The target is a bacterial acyl carrier protein: MDVLETVKEIIAEELMLDEDEVTAEATFDDLGADSLDIVEIVMAFEDEFDVEIPDEDAEEIQTVQDAVDYINDLL

The starting antibody Fv, with its heavy chain (HC) and light chain (LC) each numbered sequentially, is: VH: QVQLVQSGSELKKPGASVKVSCKASGYTFTDYAMNWVRQAPGQGLEWMGWINTDTGKPTYAQGFTGRFVFSLDTSVSTAYLQISSLKAEDTAVYYCARGGNPKLKRLYYRIPFGVWGQGTTVTVSS VL: DIQMTQSPSTLSASVGDRVTITCRASQSIDRLLAWYQQKPGKAPKLLIYKASRLKSGVPSRFSGSGSGTEFTLTISSLQPDDFATYYCQQYGRLPVTFGQGTKLEIK

Co-folded model of the target and the binder:
């Protein structure tokens, strides 16, 4: 499982973006996500990677790479 | 360019069978589920179900579990809808529509239909 | 199953009018609602998703609002190209379901 690639696919699907628009350096704000989008994206991460992401940890995830780093640490 | 191209219109007698094709291009076929939607003359849109293009497993909406069969040929990026024992009430336009990624656990169905085939008219009359 | 009810069934309007179409879900679907436009003999076209997000390339005169069970599609200044049938769709739960449609006709 390529964590970066899967994270990008989830974000792109949720936000209706092309995958090449989702760069590792992008923030969720850069990609046009609102607070509800972020909740849905985090829930999709939890389901896909079979992990739990507490709200306080989710608040510290600001970039695509932040999400990848967080998930890799749990796997 | 992302595109779904369906087979041409069909005129059939009751009791016959029909097989509608939906050929995808411009994207990885197995990365998006394929939905089928029926529209009877003068009526609204009716979701018939979908097929997981990665596994080939179909899911049928209630009312479509008998004479309707979804299938795939991934070597030509094509989904099929087969209707057997055709009845007059099967007269409709049948659409394919691209869904979410069936490899993802949450998003495979929580995606609106952004890409549609042009529709295939099936007419069943004596 | 979640039943989607649109109103009105038919709407007559003139070019330049502001038009509102409503869609009601029998259960909460949060904001997982799409609006489609369909012209005779053509496939439906996605206009709006997540209740209020415009699909790329859709004119800004289209807007959507709502969450939970009540949703609206608004066309701020009706153009000749907008005469069509409009469908809402919930896509938050299986089976996905459509409203019955609203036919927008020229007055």
């Amino acid at each position: 499982m390529d964590v970066l690639e899967t994270v990008k696919e989830i974000i792109a699907e949720e936000l209706m973006l092309d995958e090449d628009e989702v760069t590792a350096e992008a923030t969720f704000d850069d990609l046009g996500a609102d607070s509800l989008d972020i909740v849905e994206i985090v829930m999709a991460f939890e389901d896909e990677f079979d992990v739990e992401i507490p709200d306080e940890d989710a608040e510290e995830i600001q970039t695509v790479q932040d999400a990848v780093d967080y998930i890799n640490d749990l796997l | 360019q992302v595109q779904l191209v369906q087979s041409g219109s069909e005129l059939k007698k009751p009791g016959a069978s029909v097989k509608v094709s939906c050929k995808a291009s411009g994207y990885t076929f197995t990365d998006y589920a394929m939905n089928w939607v029926r529209q009877a003359p003068g009526q609204g849109l009716e979701w018939m179900g979908w097929i997981n293009t990665d596994t080939g497993k179909p899911t049928y909406a209630q009312g479509f579990t008998g004479r309707f069969v979804f299938s795939l040929d991934t070597s030509v990026s094509t989904a099929y809808l087969q209707i057997s024992s055709l009845k007059a009430e099967d007269t409709a336009v049948y659409y394919c529509a691209r869904g979410g990624n069936p490899k993802l656990k949450r998003l495979y169905y929580r995606i609106p239909f952004g890409v549609w085939g042009q529709g295939t008219t099936v007419t069943v009359s004596s | 199953d979640i039943q989607m009810t649109q109103s009105p069934s038919t709407l007559s309007a003139s070019v330049g009018d502001r038009v509102t179409i409503t869609c009601r879900a029998s259960q909460s679907i949060d904001r997982l609602l799409a609006w489609y436009q369909q012209k005779p003999g053509k496939a439906p076209k996605l206009l709006i998703y997540k209740a209020s997000r415009l699909k790329s390339g859709v004119p800004s005169r289209f807007s959507g609002s709502g969450s939970g069970t009540e949703f609206t599609l608004t066309i701020s200044s009706l153009q000749p190209d907008d005469f069509a049938t409009y469908y809402c769709q919930q896509y938050g739960r299986l089976p996905v379901t459509f409203g019955q449609g609203t036919k927008l006709e020229i007055k």

All structures and binding effects described here are computed, not measured.

What happens with HC Tyr32Thr + Lys103Tyr + Ile111Asp? In the starting design, HC Tyr32 grazes target Glu13, HC Lys103 grazes target Glu48, and HC Ile111 rests against target Glu13. The candidate is predicted to be strongly deleterious, and it cannot be placed reliably on the target. Removing a positive charge and adding a negative one probably suits this acidic surface poorly, though no substitution can be singled out.

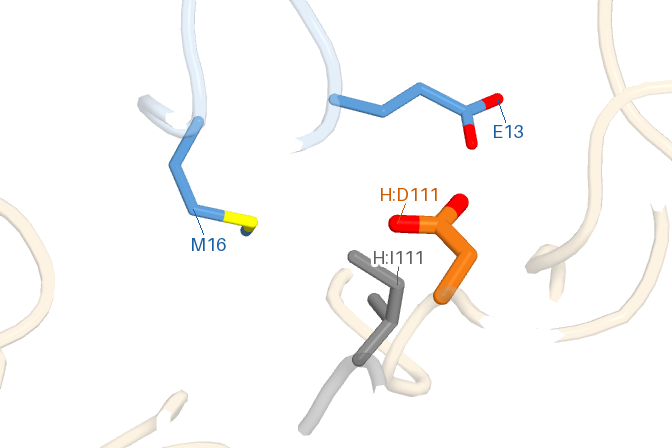
HC Ile111Asp near target Glu13 and Met16, with the old side chain gray, the new one orange and target residues blue. These views use one predicted model apiece and draw its polar contacts as dashes; only those that persist from model to model count as bonds in the text.

How does HC Leu107Thr + LC Arg53His fare? HC Leu107 contacts target Ile10, and LC Arg53 forms salt bridges with target Asp34 and Asp37. The pair is predicted to be beneficial and becomes the working design. HC Thr107 hydrogen-bonds to target Glu13 and lies against Glu14, while LC His53 hydrogen-bonds to target Asp37. Target Glu40 exchanges HC Arg106 for LC Arg31 and Lys50 as partners. The smaller polar side chains may let the loops settle more closely against these carboxylates.

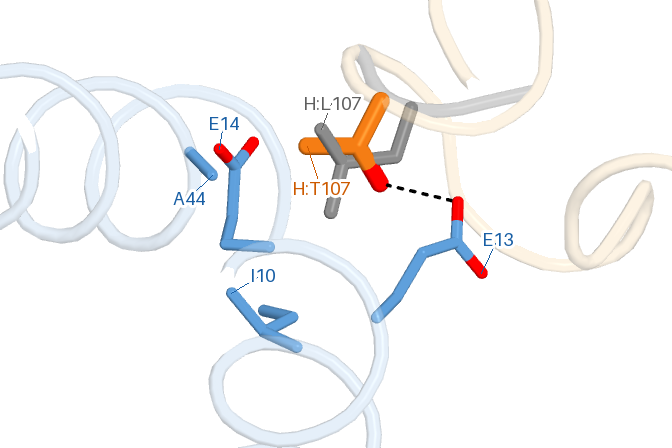
HC Leu107Thr with target Ile10, Glu13, Glu14 and Ala44.

What does LC Arg31Ser do? The arginine bridges to target Asp34, Asp37 and Glu40 and leans on Leu36. The prediction is deleterious. Serine keeps no lasting contact, and LC Lys50 also loses its link to target Glu40. A short, uncharged side chain apparently cannot serve this acidic cluster.

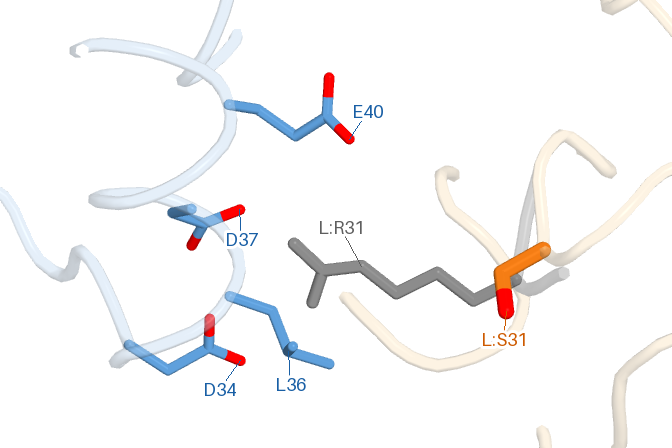
LC Arg31Ser with target Asp34, Leu36, Asp37 and Glu40.

What about LC Tyr49Phe? This framework tyrosine lies against target Leu15 and Met16 and hydrogen-bonds to the Leu15 backbone. Removing its hydroxyl is predicted to be beneficial, and the substitution joins the working design. Phenylalanine keeps both nonpolar contacts, although HC Thr107 and Tyr108 lose some contact with target Glu13. The hydrophobic patch may favor a plain ring, with the hydrogen bond not repaying the cost of taking a hydroxyl out of water.

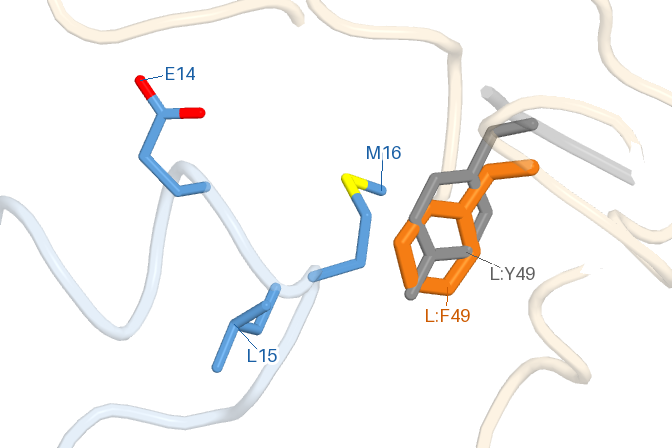
LC Tyr49Phe with target Glu14, Leu15 and Met16.

How does HC Ile111Asp + LC Arg31Lys compare with that working design? HC Ile111 touches target Glu13 and Met16, while LC Arg31 engages target Asp34, Leu36, Asp37 and Glu40. The model predicts a strongly deleterious effect. HC Asp111 puts a negative charge beside target Glu13 and loses Met16. LC Lys31 only brushes target Leu36, forming no salt bridges despite its charge. Both repulsion and the loss of arginine's broad guanidinium group could contribute.

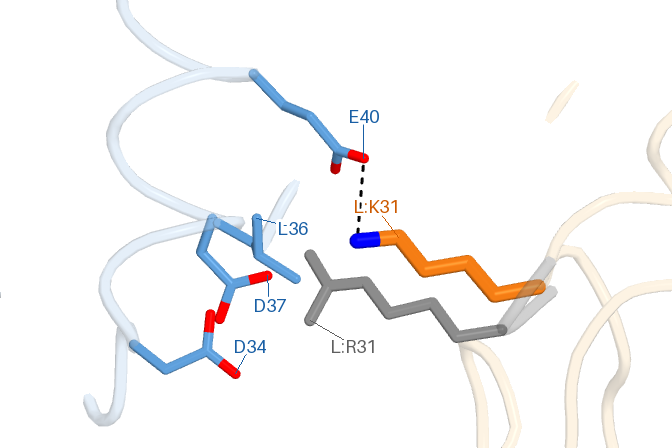
LC Arg31Lys with target Asp34, Leu36, Asp37 and Glu40.

What follows from LC Lys55Leu? The lysine lies along target Met16 and hydrogen-bonds to its backbone. This substitution is predicted to be strongly deleterious. The antibody adopts a different pose, with the leucine just skimming target Ser35 and Leu36. Lysine offers a nonpolar stem and a charged, hydrogen-bonding tip, and leucine's inability to supply the latter may explain the shift.

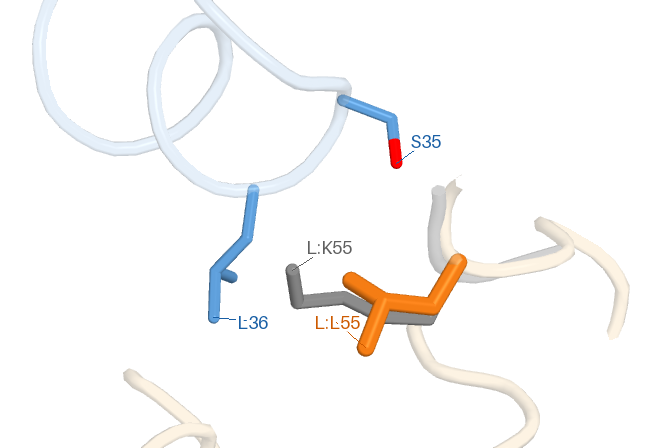
LC Lys55Leu with target Ser35 and Leu36, the old binder superimposed on the candidate's pose.

Where does HC Asp31Tyr + Asn101Asp + Leu104Val lead? HC Asp31 sits near the like-charged target Glu9, HC Asn101 makes a backbone hydrogen bond to target Glu13, and HC Leu104 contacts target Ile10. Together the substitutions are predicted to be strongly deleterious, and no dependable binding pose emerges. A new carboxylate near target Glu13 and a shorter side chain at Ile10 may outweigh any relief from removing the original repulsion.

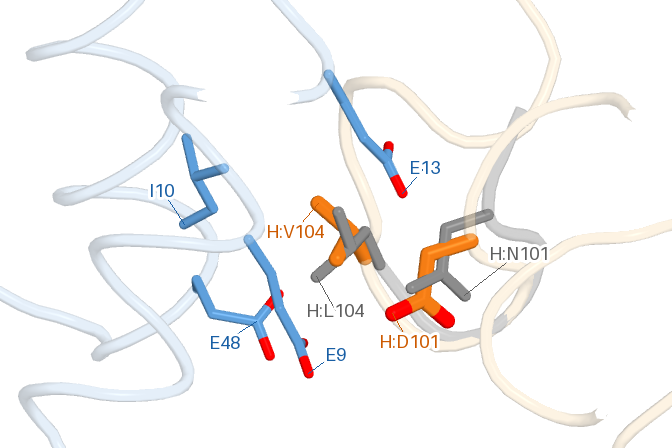
HC Leu104Val and Asn101Asp with target Glu9, Ile10, Glu13 and Glu48.

What is the effect of LC His53Arg, which restores the starting residue? The histidine rests against target Asp37 and hydrogen-bonds to it. The reversal is predicted to be strongly deleterious. Arginine forms a salt bridge with target Asp37 and reaches the backbone of Leu31 and Gly32. These attractive-looking contacts do not explain the result, but the isolated substitution suggests that compact histidine fits here better than a long cation.

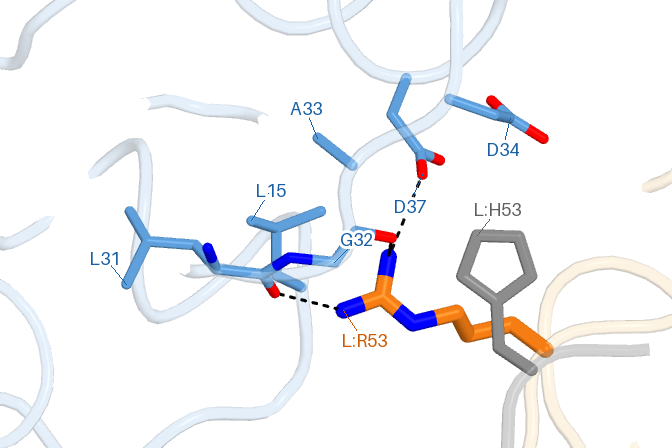
LC His53Arg with target Leu15, Leu31, Gly32, Ala33, Asp34 and Asp37.

What comes of HC Asn101Lys + Ile111Thr? HC Asn101 binds target Glu13 through its own backbone, and HC Ile111 lies against target Glu13 and Met16. The pair is predicted to be roughly neutral and is not carried forward. HC Lys101 gains salt bridges with target Glu9 and Glu19, while HC Thr111 loses target Met16 and hardly reaches Glu13. An electrostatic gain may be cancelling a loss of packing.

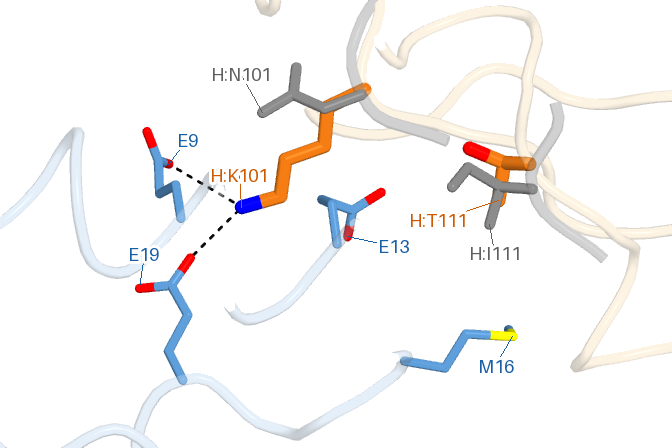
HC Asn101Lys and Ile111Thr with target Glu9, Glu13, Met16 and Glu19.

How does LC Phe49Tyr + His53Arg turn out? LC Phe49 covers target Leu15 and Met16, and LC His53 hydrogen-bonds to target Asp37. Restoring both starting residues is predicted to be strongly deleterious. LC Arg53 regains its salt bridges with target Asp34 and Asp37, but LC Tyr49 loses target Leu15, and HC Ile111 and LC Lys55 come away from target Met16. The salt bridges seem not to compensate for looser packing around that methionine.

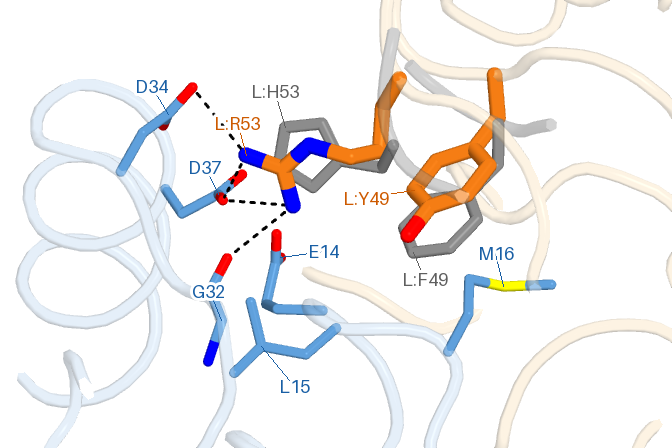
LC His53Arg and Phe49Tyr with target Glu14, Leu15, Met16, Gly32, Asp34 and Asp37.

What does HC Leu104Ile + Lys105His + LC Lys50Arg bring? HC Leu104 touches target Ile10, and HC Lys105 meets target Glu48. LC Lys50 bridges to target Glu14, Asp37 and Glu40 and also hydrogen-bonds to the Glu14 backbone. The predicted effect is strongly deleterious, with the antibody's placement left uncertain. Even conservative exchanges alter branching and reach, and histidine is usually uncharged, but the responsible substitution cannot be identified.

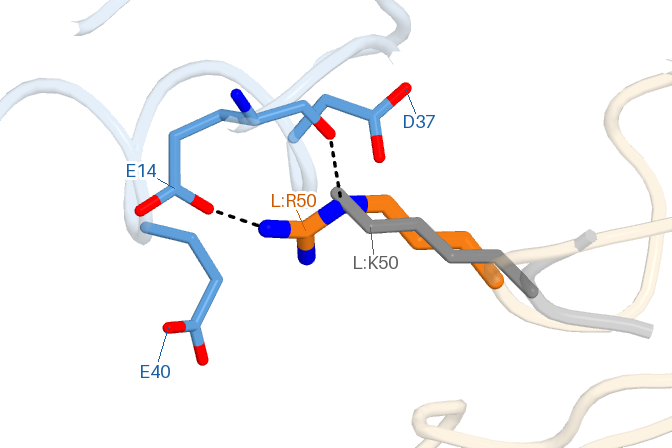
LC Lys50Arg with target Glu14, Asp37 and Glu40.

What happens with HC Gly100Ser + Asn101Lys + Tyr109Gly? HC Gly100 grazes target Glu13, HC Asn101 makes its backbone hydrogen bond to that residue, and HC Tyr109 has no stable target contact. This candidate is predicted to be beneficial and becomes the working design. HC Lys101 keeps the backbone bond and adds salt bridges with target Glu9 and Glu19. HC Lys103 and Leu104 now reach target Glu9 too, while HC Lys105 leaves target Glu48. The added charge is a plausible cause, here with HC Ile111 intact. HC Ser100 and Gly109 make little or no contact but could help by reshaping the loop.

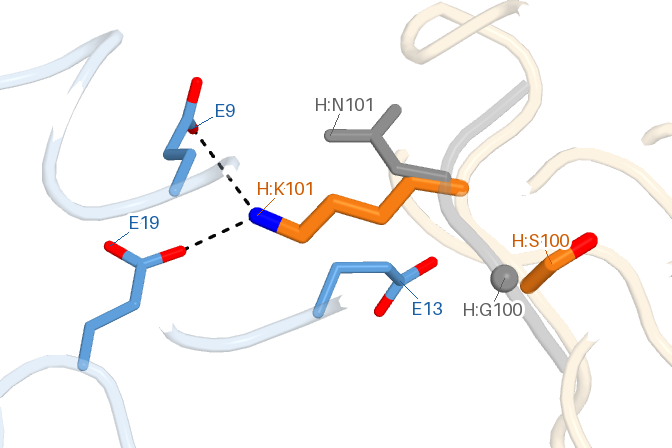
HC Asn101Lys and Gly100Ser with target Glu9, Glu13 and Glu19.

How does HC Lys103Tyr + Arg106Asp fare against the updated design? HC Lys103 pairs with target Glu9, while HC Arg106 pairs with target Asp47 and lies across Met43 and Ala44. The prediction is strongly deleterious. HC Tyr103 hydrogen-bonds to target Glu14 and touches Glu13 and Ala44, but HC Asp106 holds no contact, and HC Leu104 loses target Glu9 and Ile10. Making the loop so much less positive probably unsettles it on the acidic helices.

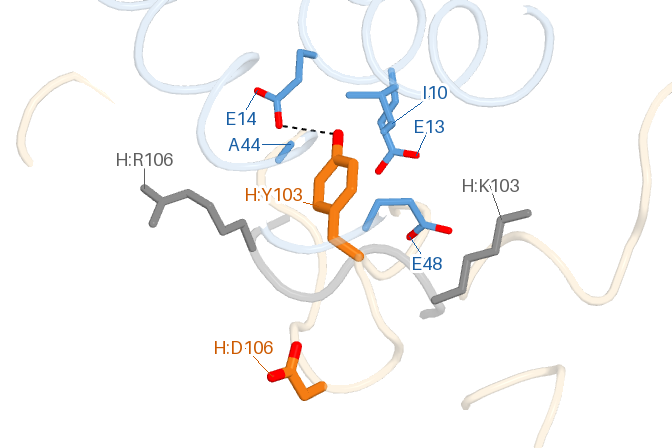
HC Lys103Tyr and Arg106Asp with target Ile10, Glu13, Glu14, Ala44 and Glu48, the old binder superimposed on the candidate's pose.

What about LC Arg31Ser + Lys50Leu? Both original residues bridge to target Asp37 and Glu40, with the arginine also reaching Asp34 and Leu36, and the lysine Glu14. The pair is predicted to be strongly deleterious, and the model finds no trustworthy docking arrangement. The acidic cluster likely needs these cations, in keeping with the earlier result for LC Arg31Ser alone.

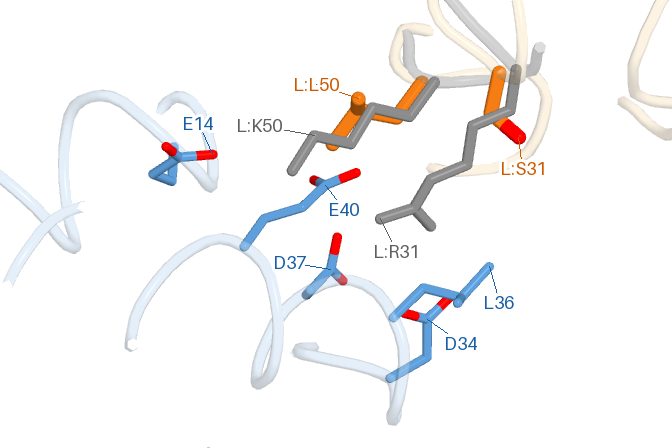
LC Lys50Leu and Arg31Ser with target Glu14, Asp34, Leu36, Asp37 and Glu40, the candidate superimposed on the working design's pose.

What results from HC Lys103Ser + LC His53Arg? HC Lys103 forms a salt bridge with target Glu9, and LC His53 hydrogen-bonds to target Asp37. A strongly deleterious effect is predicted. HC Ser103 merely brushes target Glu48, and HC Lys101 and Leu104 also lose target Glu9. LC Arg53 reaches target Asp37 and the Gly32 backbone. Because LC His53Arg was already strongly deleterious alone, the serine's share is uncertain.

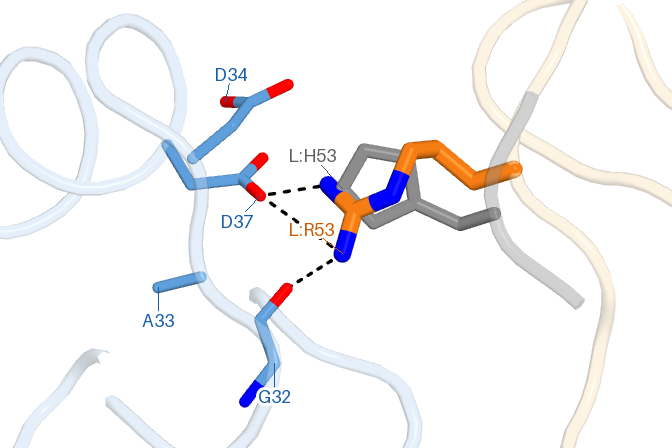
LC His53Arg with target Gly32, Ala33, Asp34 and Asp37.

What does HC Ile111Tyr + Pro112Met do? Both original residues lie against target Met16, and the isoleucine also touches Glu13. This candidate is predicted to be strongly deleterious. HC Met112 still meets target Met16, but HC Tyr111 makes no lasting contact, and HC Thr107 loses target Glu14. The ring may not fit the isoleucine's space, and replacing proline may relax the loop's shape.

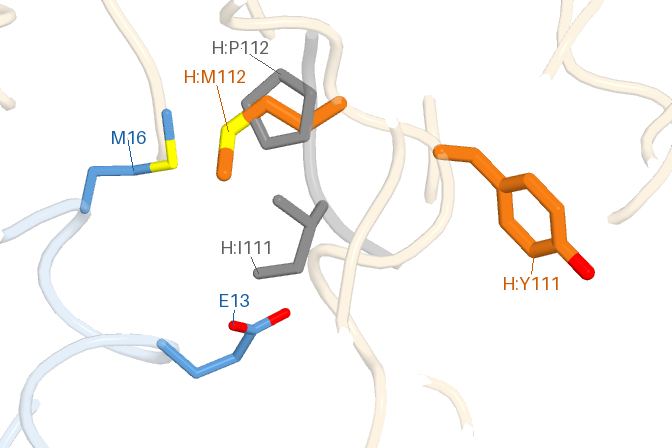
HC Pro112Met and Ile111Tyr with target Glu13 and Met16.

Where does HC Leu104His + Arg106Tyr + Ile111Ala leave the design? HC Leu104 touches target Glu9, Ile10, Glu13 and Glu48; HC Arg106 engages target Met43, Ala44 and Asp47; and HC Ile111 meets target Glu13 and Met16. The combination is predicted to be strongly deleterious. HC His104 keeps only target Glu9 and Ile10, HC Tyr106 contacts target Ile10 and Ala44 without a salt bridge, and HC Ala111 falls out of contact. Lost packing and lost charge probably both matter.

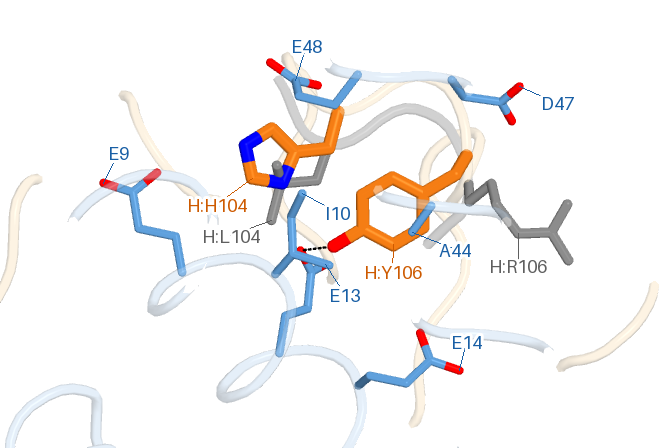
HC Arg106Tyr and Leu104His with target Glu9, Ile10, Glu13, Glu14, Ala44, Asp47 and Glu48.

How does HC Lys103Arg + Thr107Leu + LC Phe49Tyr compare? HC Lys103 pairs with target Glu9, HC Thr107 lies against target Glu13 and Glu14, and LC Phe49 covers target Leu15 and Met16. The outcome is predicted to be deleterious. HC Arg103 adds bonds to target Thr6 and Glu48, HC Leu107 keeps the threonine's contacts, and LC Tyr49 regains its hydrogen bond to the target Leu15 backbone. The contacts do not account for the decline, though it agrees with the earlier preference for phenylalanine.

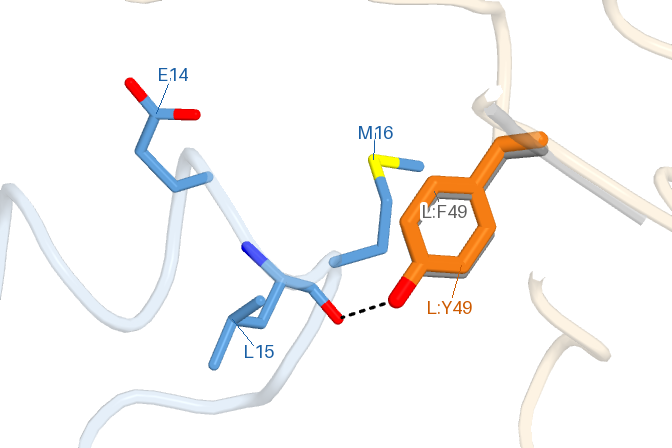
LC Phe49Tyr with target Glu14, Leu15 and Met16.

The best design overall carries HC Gly100Ser + Asn101Lys + Leu107Thr + Tyr109Gly and LC Tyr49Phe + Arg53His. It is predicted to be far better than the start, with a confidently modelled interface: VH: QVQLVQSGSELKKPGASVKVSCKASGYTFTDYAMNWVRQAPGQGLEWMGWINTDTGKPTYAQGFTGRFVFSLDTSVSTAYLQISSLKAEDTAVYYCARGSKPKLKRTYGRIPFGVWGQGTTVTVSS VL: DIQMTQSPSTLSASVGDRVTITCRASQSIDRLLAWYQQKPGKAPKLLIFKASHLKSGVPSRFSGSGSGTEFTLTISSLQPDDFATYYCQQYGRLPVTFGQGTKLEIK

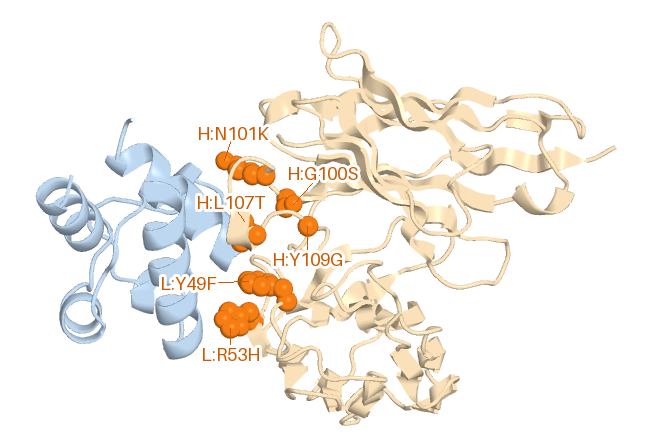
The final complex, with the target pale blue, the binder pale orange and side chains that differ from the start as orange spheres.

What, then, does this target want from a binder? The predictions favor well-placed positive charges around a small hydrophobic patch. LC Arg31 and Lys50 serve target Glu14, Asp34, Asp37 and Glu40. HC Lys101 and Lys103 meet target Glu9, with the former also reaching Glu19, and HC Arg106 pairs with target Asp47. For packing, the predictions favor LC Phe49, HC Ile111 and HC Pro112 around target Met16, LC Lys55 alongside, and HC Leu104 over target Ile10. Compact polar side chains suit LC 53, where histidine meets target Asp37, and possibly HC 107, where threonine sits by target Glu13 and Glu14.

The evidence is clearest at LC 31, 49, 53 and 55, each tested alone; the other preferences rest on combined substitutions. The predictions argue against adding acidic residues to the HC 100–112 loop, removing the cations that form salt bridges, or resizing the side chains around target Met16. They also disfavor arginine at LC 53, a reminder that even on this acidic target, an extra salt bridge does not guarantee a better design.